The target is a BTB domain-containing protein from Chlamydomonadales.

Target sequence: MAGRRSPTSSPPARRPARPAPASPPRRTRHADMGALLDAQPDGTADLTLVVGSRRFPVHRAILIARCDYFRQRLEGGFADGAAAELNLPDADPAALELLLRCIYTGAVGIPAALAAAVAELADRLLLPELCSDAQAAVLSGITAETVVGSLLWAERLGGSFSGLLSSLKAWYLEHHEEVQEAAPDGLKRLSVESPDLMVELVGGLSRLAKRRRTA

Starting minibinder sequence: NIDEEILKKFKNYPLLKYYLKRYKAVYKEYKKLKKKIKKNKDKDSKDEKELERLEFELARVKKYMALFFQEELGLSKEEAKEFTEKIVKKVE

All structures and effects on binding described here are computed, and none is measured.

## Trial 1: L15N+F56Y+E72W

In the starting design, the initial reference, binder L15 (helix 2) lies against target Y69 and Q72. On binder helix 3, F56 rests on target R156, while E72 forms a salt bridge with target R73 and touches F78. With all three replaced, computed binding drops sharply. The variant cannot be placed reliably on the target, and no single replacement can be blamed.

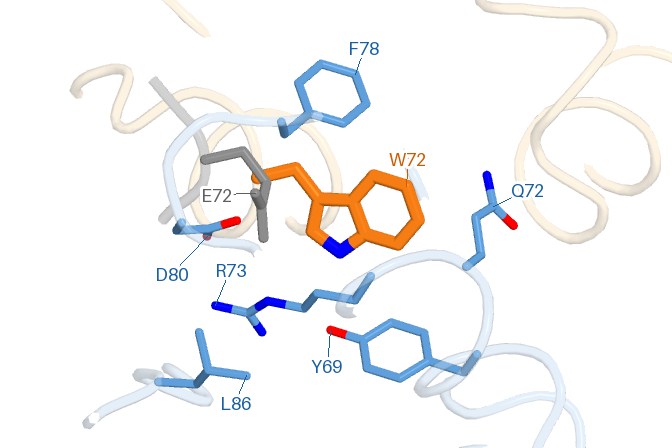
Binder E72W near target Y69, Q72, R73 and F78, with the old side chain gray, the new one orange and target residues blue. Dashes in these pictures mark polar contacts in a single prediction; the text follows the consensus of the predictions, so the two can differ.

## Trial 2: K49N

Binder K49, on helix 3, forms a salt bridge with target E155. Asparagine here strengthens predicted binding, and the variant becomes the reference. N49 only grazes target E200, but binder F56 gains contact with target E155, and binder E57 and R60 hydrogen-bond to target S160. Binder E71 loses a hydrogen bond to target N87. The gain may come from helix 3 settling differently.

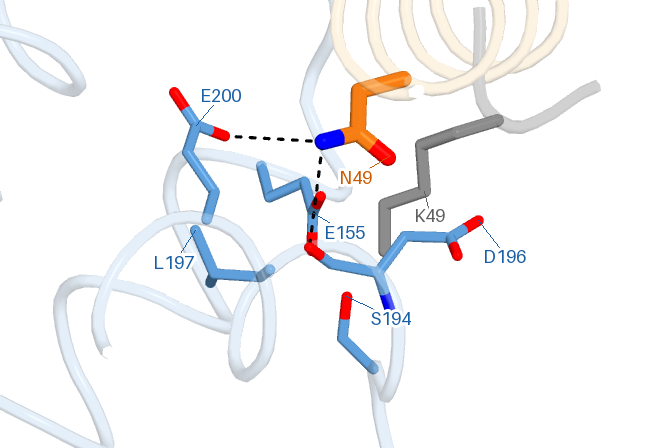
Binder K49N with target E155, D196 and E200.

## Trial 3: R22L

Binder R22, on helix 2, is salt-bridged to target D123. Leucine is predicted to destabilize the complex greatly, so the reference stays. L22 makes no lasting contact, and the bond from binder E57 to the target S160 side chain also disappears. The likely cost is the lost charge pair, which a nonpolar residue cannot supply.

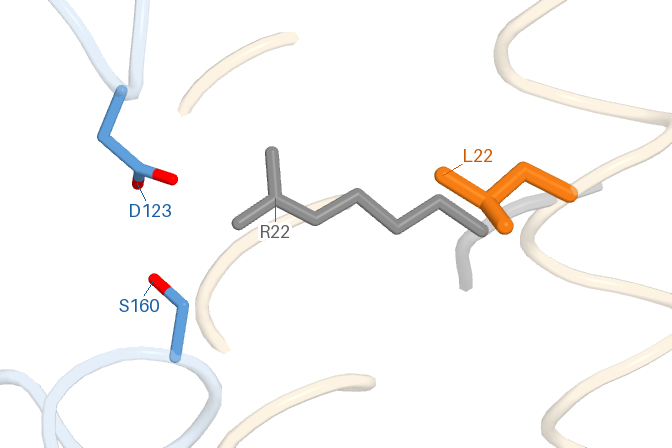
Binder R22L with target D123 and S160.

## Trial 4: R22D+E57M+R60Y

Binder R22 and R60 (helix 3) both pair with target D123. R60 also lies against target L157 and F161, hydrogen-bonding to the L157 backbone and to S160, a partner it shares with binder E57. By the model, this variant is far less likely to bind, and it is dropped. Its position is unresolved. Removing both arginines and putting an acid near target D123 plausibly contributes, although the effects cannot be separated.

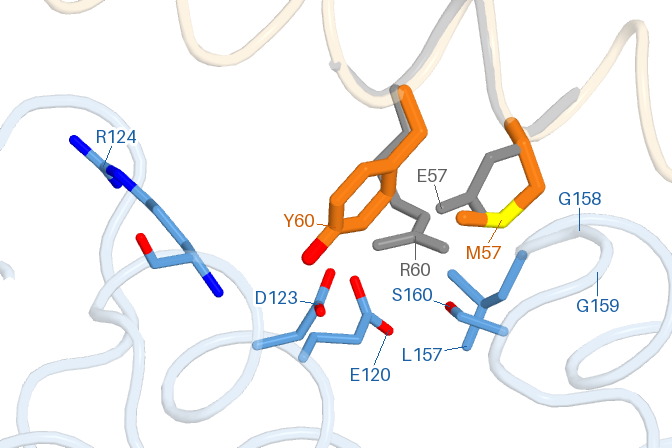
Binder R60Y and E57M, laid onto the earlier design's pose, with target D123, L157 and S160.

## Trial 5: L15N+R53K+K63R

Binder L15 touches target Y69, Q72 and R73. On helix 3, binder R53 meets target G158 near the like-charged K169, and binder K63 pairs with target D90. Predicted binding is much weaker, leaving the reference unchanged. No dependable arrangement emerges. Both helix 3 replacements preserve charge, so suspicion falls on the polar L15N, shared with trial 1, without proving it responsible.

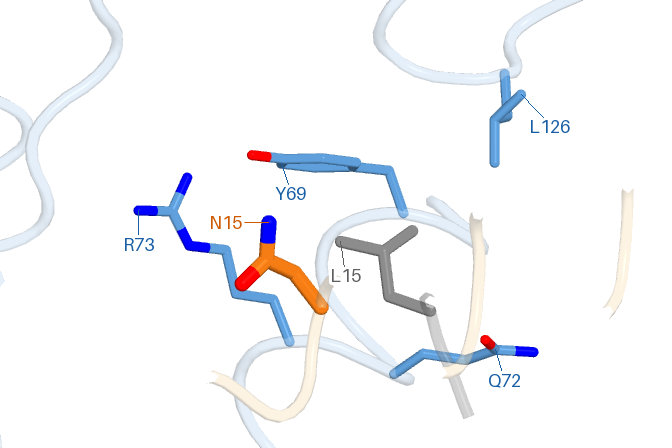
Binder L15N with target Y69, Q72, R73 and L126.

## Trial 6: E57M

Binder E57 hydrogen-bonds to the backbone and side chain of target S160, in a loop. Computed binding falls steeply with methionine, which is not kept. The model finds no trustworthy complex. Methionine is a poor hydrogen-bond acceptor, suggesting that this loop needs a polar partner. This replacement alone could account for trial 4.

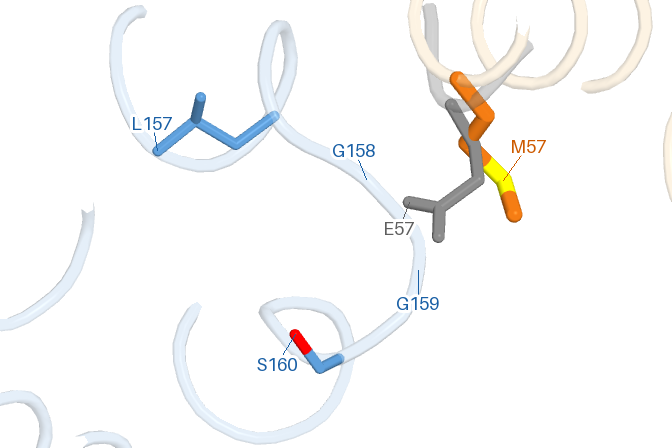
Binder E57M with target L157, G158, G159 and S160.

## Trial 7: L15S

Binder L15 sits against target Y69, Q72 and R73. Serine makes the design less likely to bind, by the model, and the reference stands. S15 only brushes those residues, while binder E57 trades the target S160 side chain for the G159 backbone. A small polar residue probably leaves uncovered the surface that leucine buries, consistent with both L15N variants.

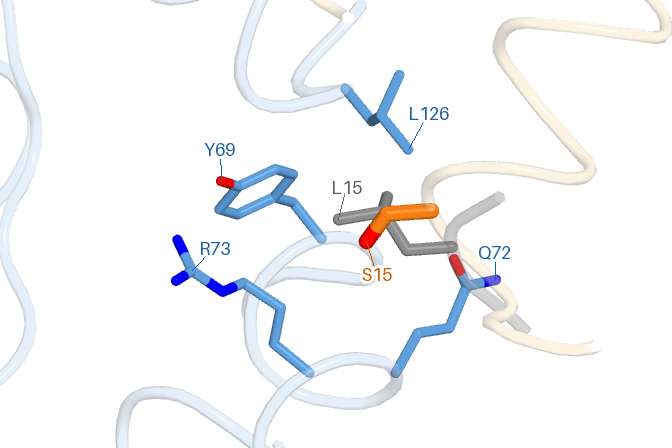
Binder L15S with target Y69, Q72, R73 and L126.

## Trial 8: F68I

Binder F68, on helix 3, touches target F78 in the starting design but has no persistent partner in the reference. Isoleucine is predicted to stabilize the complex and is carried forward. I68 also lacks a stable contact, but binder E72 now meets target F78, and binder E57 bonds to the target G159 backbone. The benefit appears indirect, perhaps from altered packing within the binder.

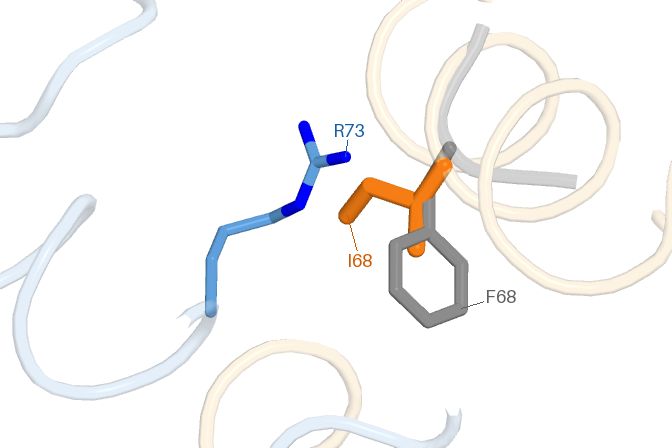
Binder F68I with target R73.

## Trial 9: Y19D+R22N+F56Q

On helix 2, binder Y19 hydrogen-bonds to the target R124 backbone and binder R22 pairs with target D123. Binder F56 rests against target E155 and R156. Together the replacements weaken predicted binding severely, and none is retained. The binding geometry is uncertain. Losing R22 may suffice, as in trial 3, but the two aromatic rings could also matter.

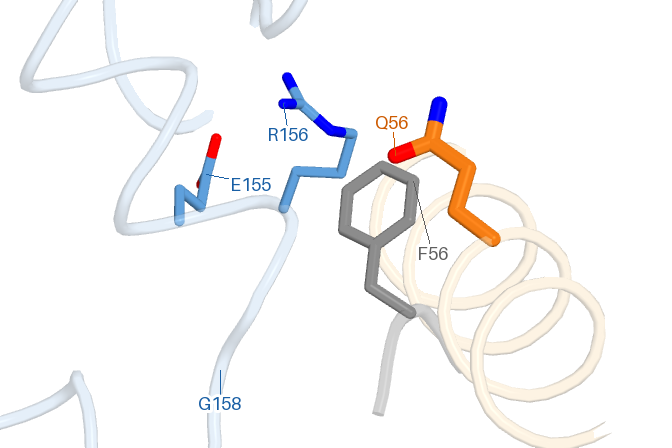
Binder F56Q with target E155, R156 and G158.

## Trial 10: Y18L+N49R+R53S

Binder Y18, on helix 2, touches target L126. In the reference, binder N49 hydrogen-bonds to target E200 and the D196 and L197 backbone, while binder R53 contacts target G158 and L165, close to K169. Computed binding goes up, making this the new reference.

L18 meets target Q72, and binder Y19 gains contact with target Y69. R49 forms salt bridges with target E155 and E200, despite lying near K169. S53 bonds to the target G159 backbone, a contact binder E57 loses. Arginine plausibly suits the acidic patch, and serine may allow a closer approach to the glycine-rich loop, but neither is tested alone.

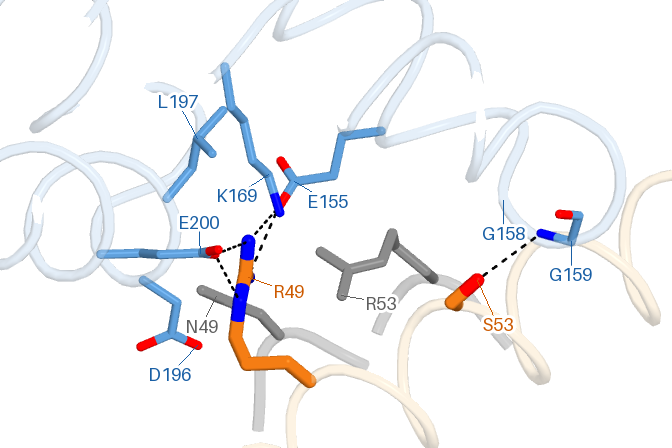
Binder N49R and R53S with target E155, G159, K169 and E200.

## Trial 11: Y13F+E57Y+I68T

Binder Y13, on helix 2, lies along target G76, G77 and F78. Binder E57 touches target G159 and bonds to the S160 backbone, while binder I68 has no regular partner. The combination is predicted to destabilize the complex markedly and is discarded. F13 and T68 hold no contacts, and Y57 keeps only target G159. Binder K9 and F10 leave target F78, and binder R60 loses its bond to target S160. Weakening at both sites probably contributes.

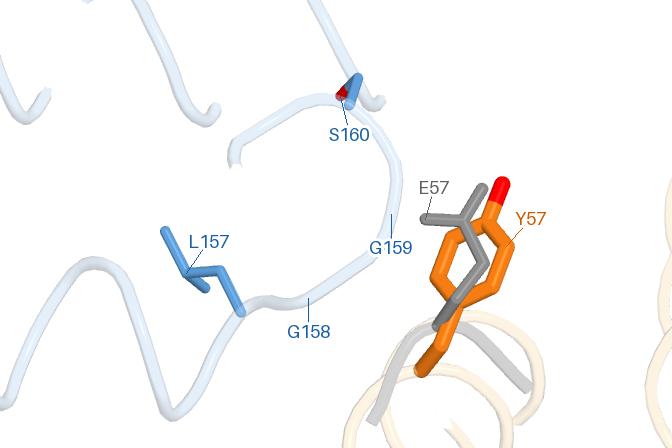
Binder E57Y with target L157, G158, G159 and S160.

## Trial 12: F10E+Y13L+Y19W

Binder F10, in a loop, and Y13 both touch target F78, with Y13 extending to G76 and G77. Binder Y19 contacts target Y69 and the R124 backbone. Predicted binding is weaker, so the reference holds. E10 disengages, L13 keeps only target F78, and W19 shifts to target L126 without the tyrosine's hydrogen bond. Binder L18, S53 and E57 also lose interactions. Reduced cover of target F78 and the missing bond are both possible causes.

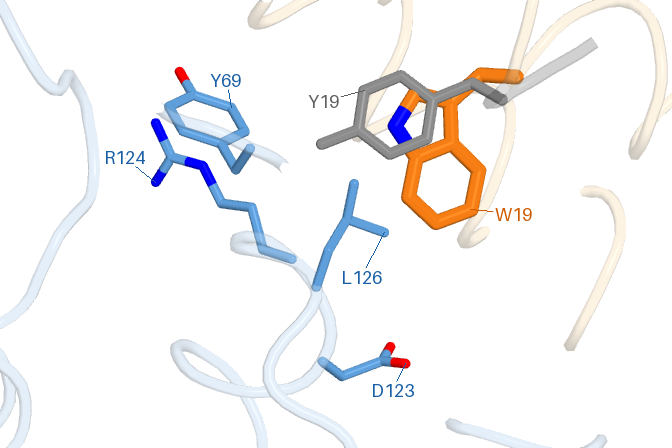
Binder Y19W with target Y69, D123, R124 and L126.

## Trial 13: E57F

Binder E57 lies against target G159 and hydrogen-bonds to the S160 backbone. With phenylalanine, computed binding goes down, and glutamate is retained. F57 still touches target G159 but cannot make the bond, and binder R60 switches from target S160 to the G158 backbone. Like methionine and tyrosine, it seems unable to replace the carboxylate at this loop.

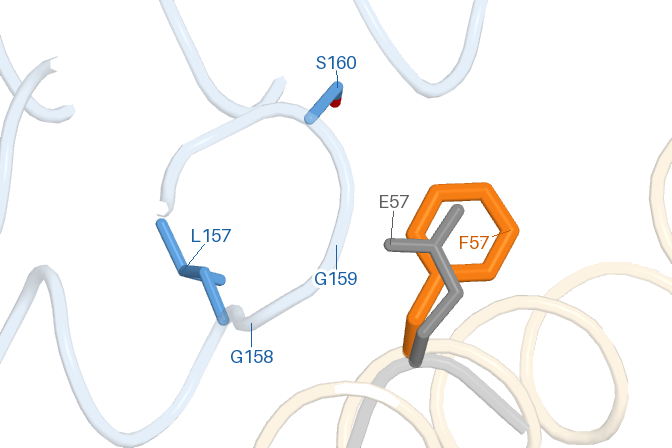
Binder E57F with target L157, G158, G159 and S160.

## Trial 14: K31E

Binder K31, on helix 2, has no sustained contact with the target. Reversing its charge leaves predicted binding essentially unchanged, and the reference is kept. E31 makes no contact either, so the position is probably too remote to matter.

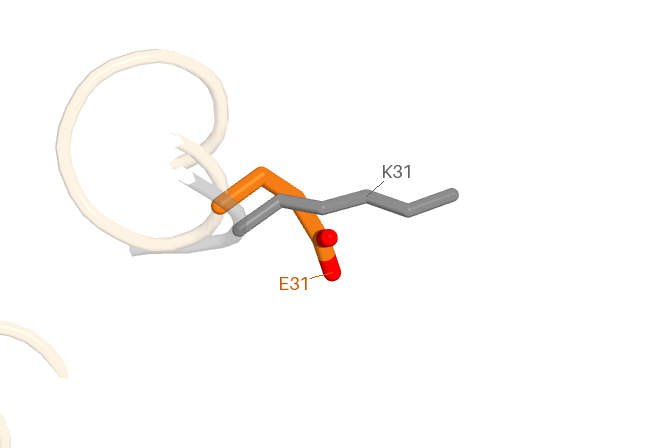
Binder K31E, with no target residue close enough to draw.

## Trial 15: P14K+F56R+K77F

Binder P14, on helix 2, touches target Q72 and G76, and binder F56 rests on target E155 and R156. Binder K77, on helix 4, has no consistent partner. By the model, the variant is more likely to bind, and it becomes the reference.

K14 retains target Q72, R56 keeps both of the phenylalanine's neighbors, and F77 stays unengaged. Binder N12 and R60 gain hydrogen bonds to target R73 and the G158 backbone, respectively, while binder K9 and F10 leave target F78 and binder L15 leaves target Q72. Arginine may complement target E155, although no salt bridge appears, and the contacts do not single out a cause.

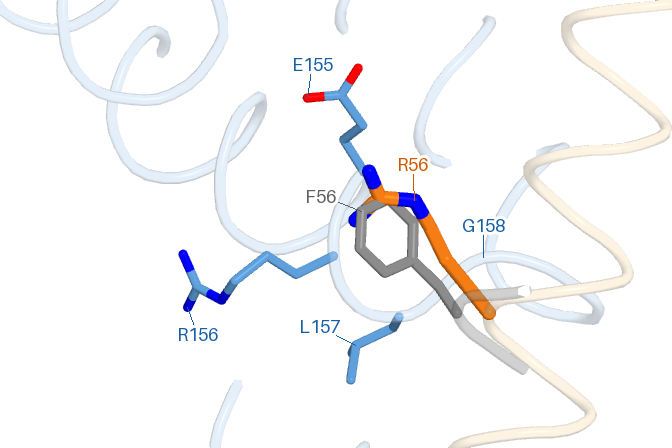
Binder F56R with target E155, R156, L157 and G158.

## Final design and target preferences

The trial 15 variant is best overall, with a confidently modelled interface and much stronger predicted binding than the start. It carries P14K+Y18L+K49R+R53S+F56R+F68I+K77F.

Final sequence: NIDEEILKKFKNYKLLKLYLKRYKAVYKEYKKLKKKIKKNKDKDSKDERELESLERELARVKKYMALIFQEELGLSFEEAKEFTEKIVKKVE

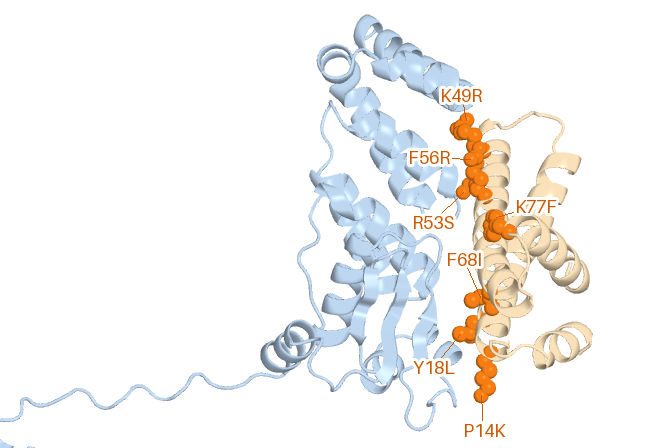
The final complex, with the target pale blue, the binder pale orange and side chains that differ from the start as orange spheres.

The predictions favor three features supported by single replacements: arginine at binder position 22 against target D123, glutamate at 57 beside the target G159–S160 loop, and leucine at 15 against target Y69 and R73. Isoleucine is preferred to phenylalanine at 68, apparently indirectly.

The final model also places binder R60 and Y64 at target D123, binder Y19 at the target R124 backbone, binder K63 at target D90 and binder E71 at target R73, though none is tested alone. Leucine at binder position 18, a small polar residue at 53 and arginines at 49 and 56 are favored only within combinations, and asparagine outperforms lysine at 49.

The predictions argue against removing the positive charge at binder position 22, placing hydrophobic or aromatic side chains at 57, and putting small polar ones at 15.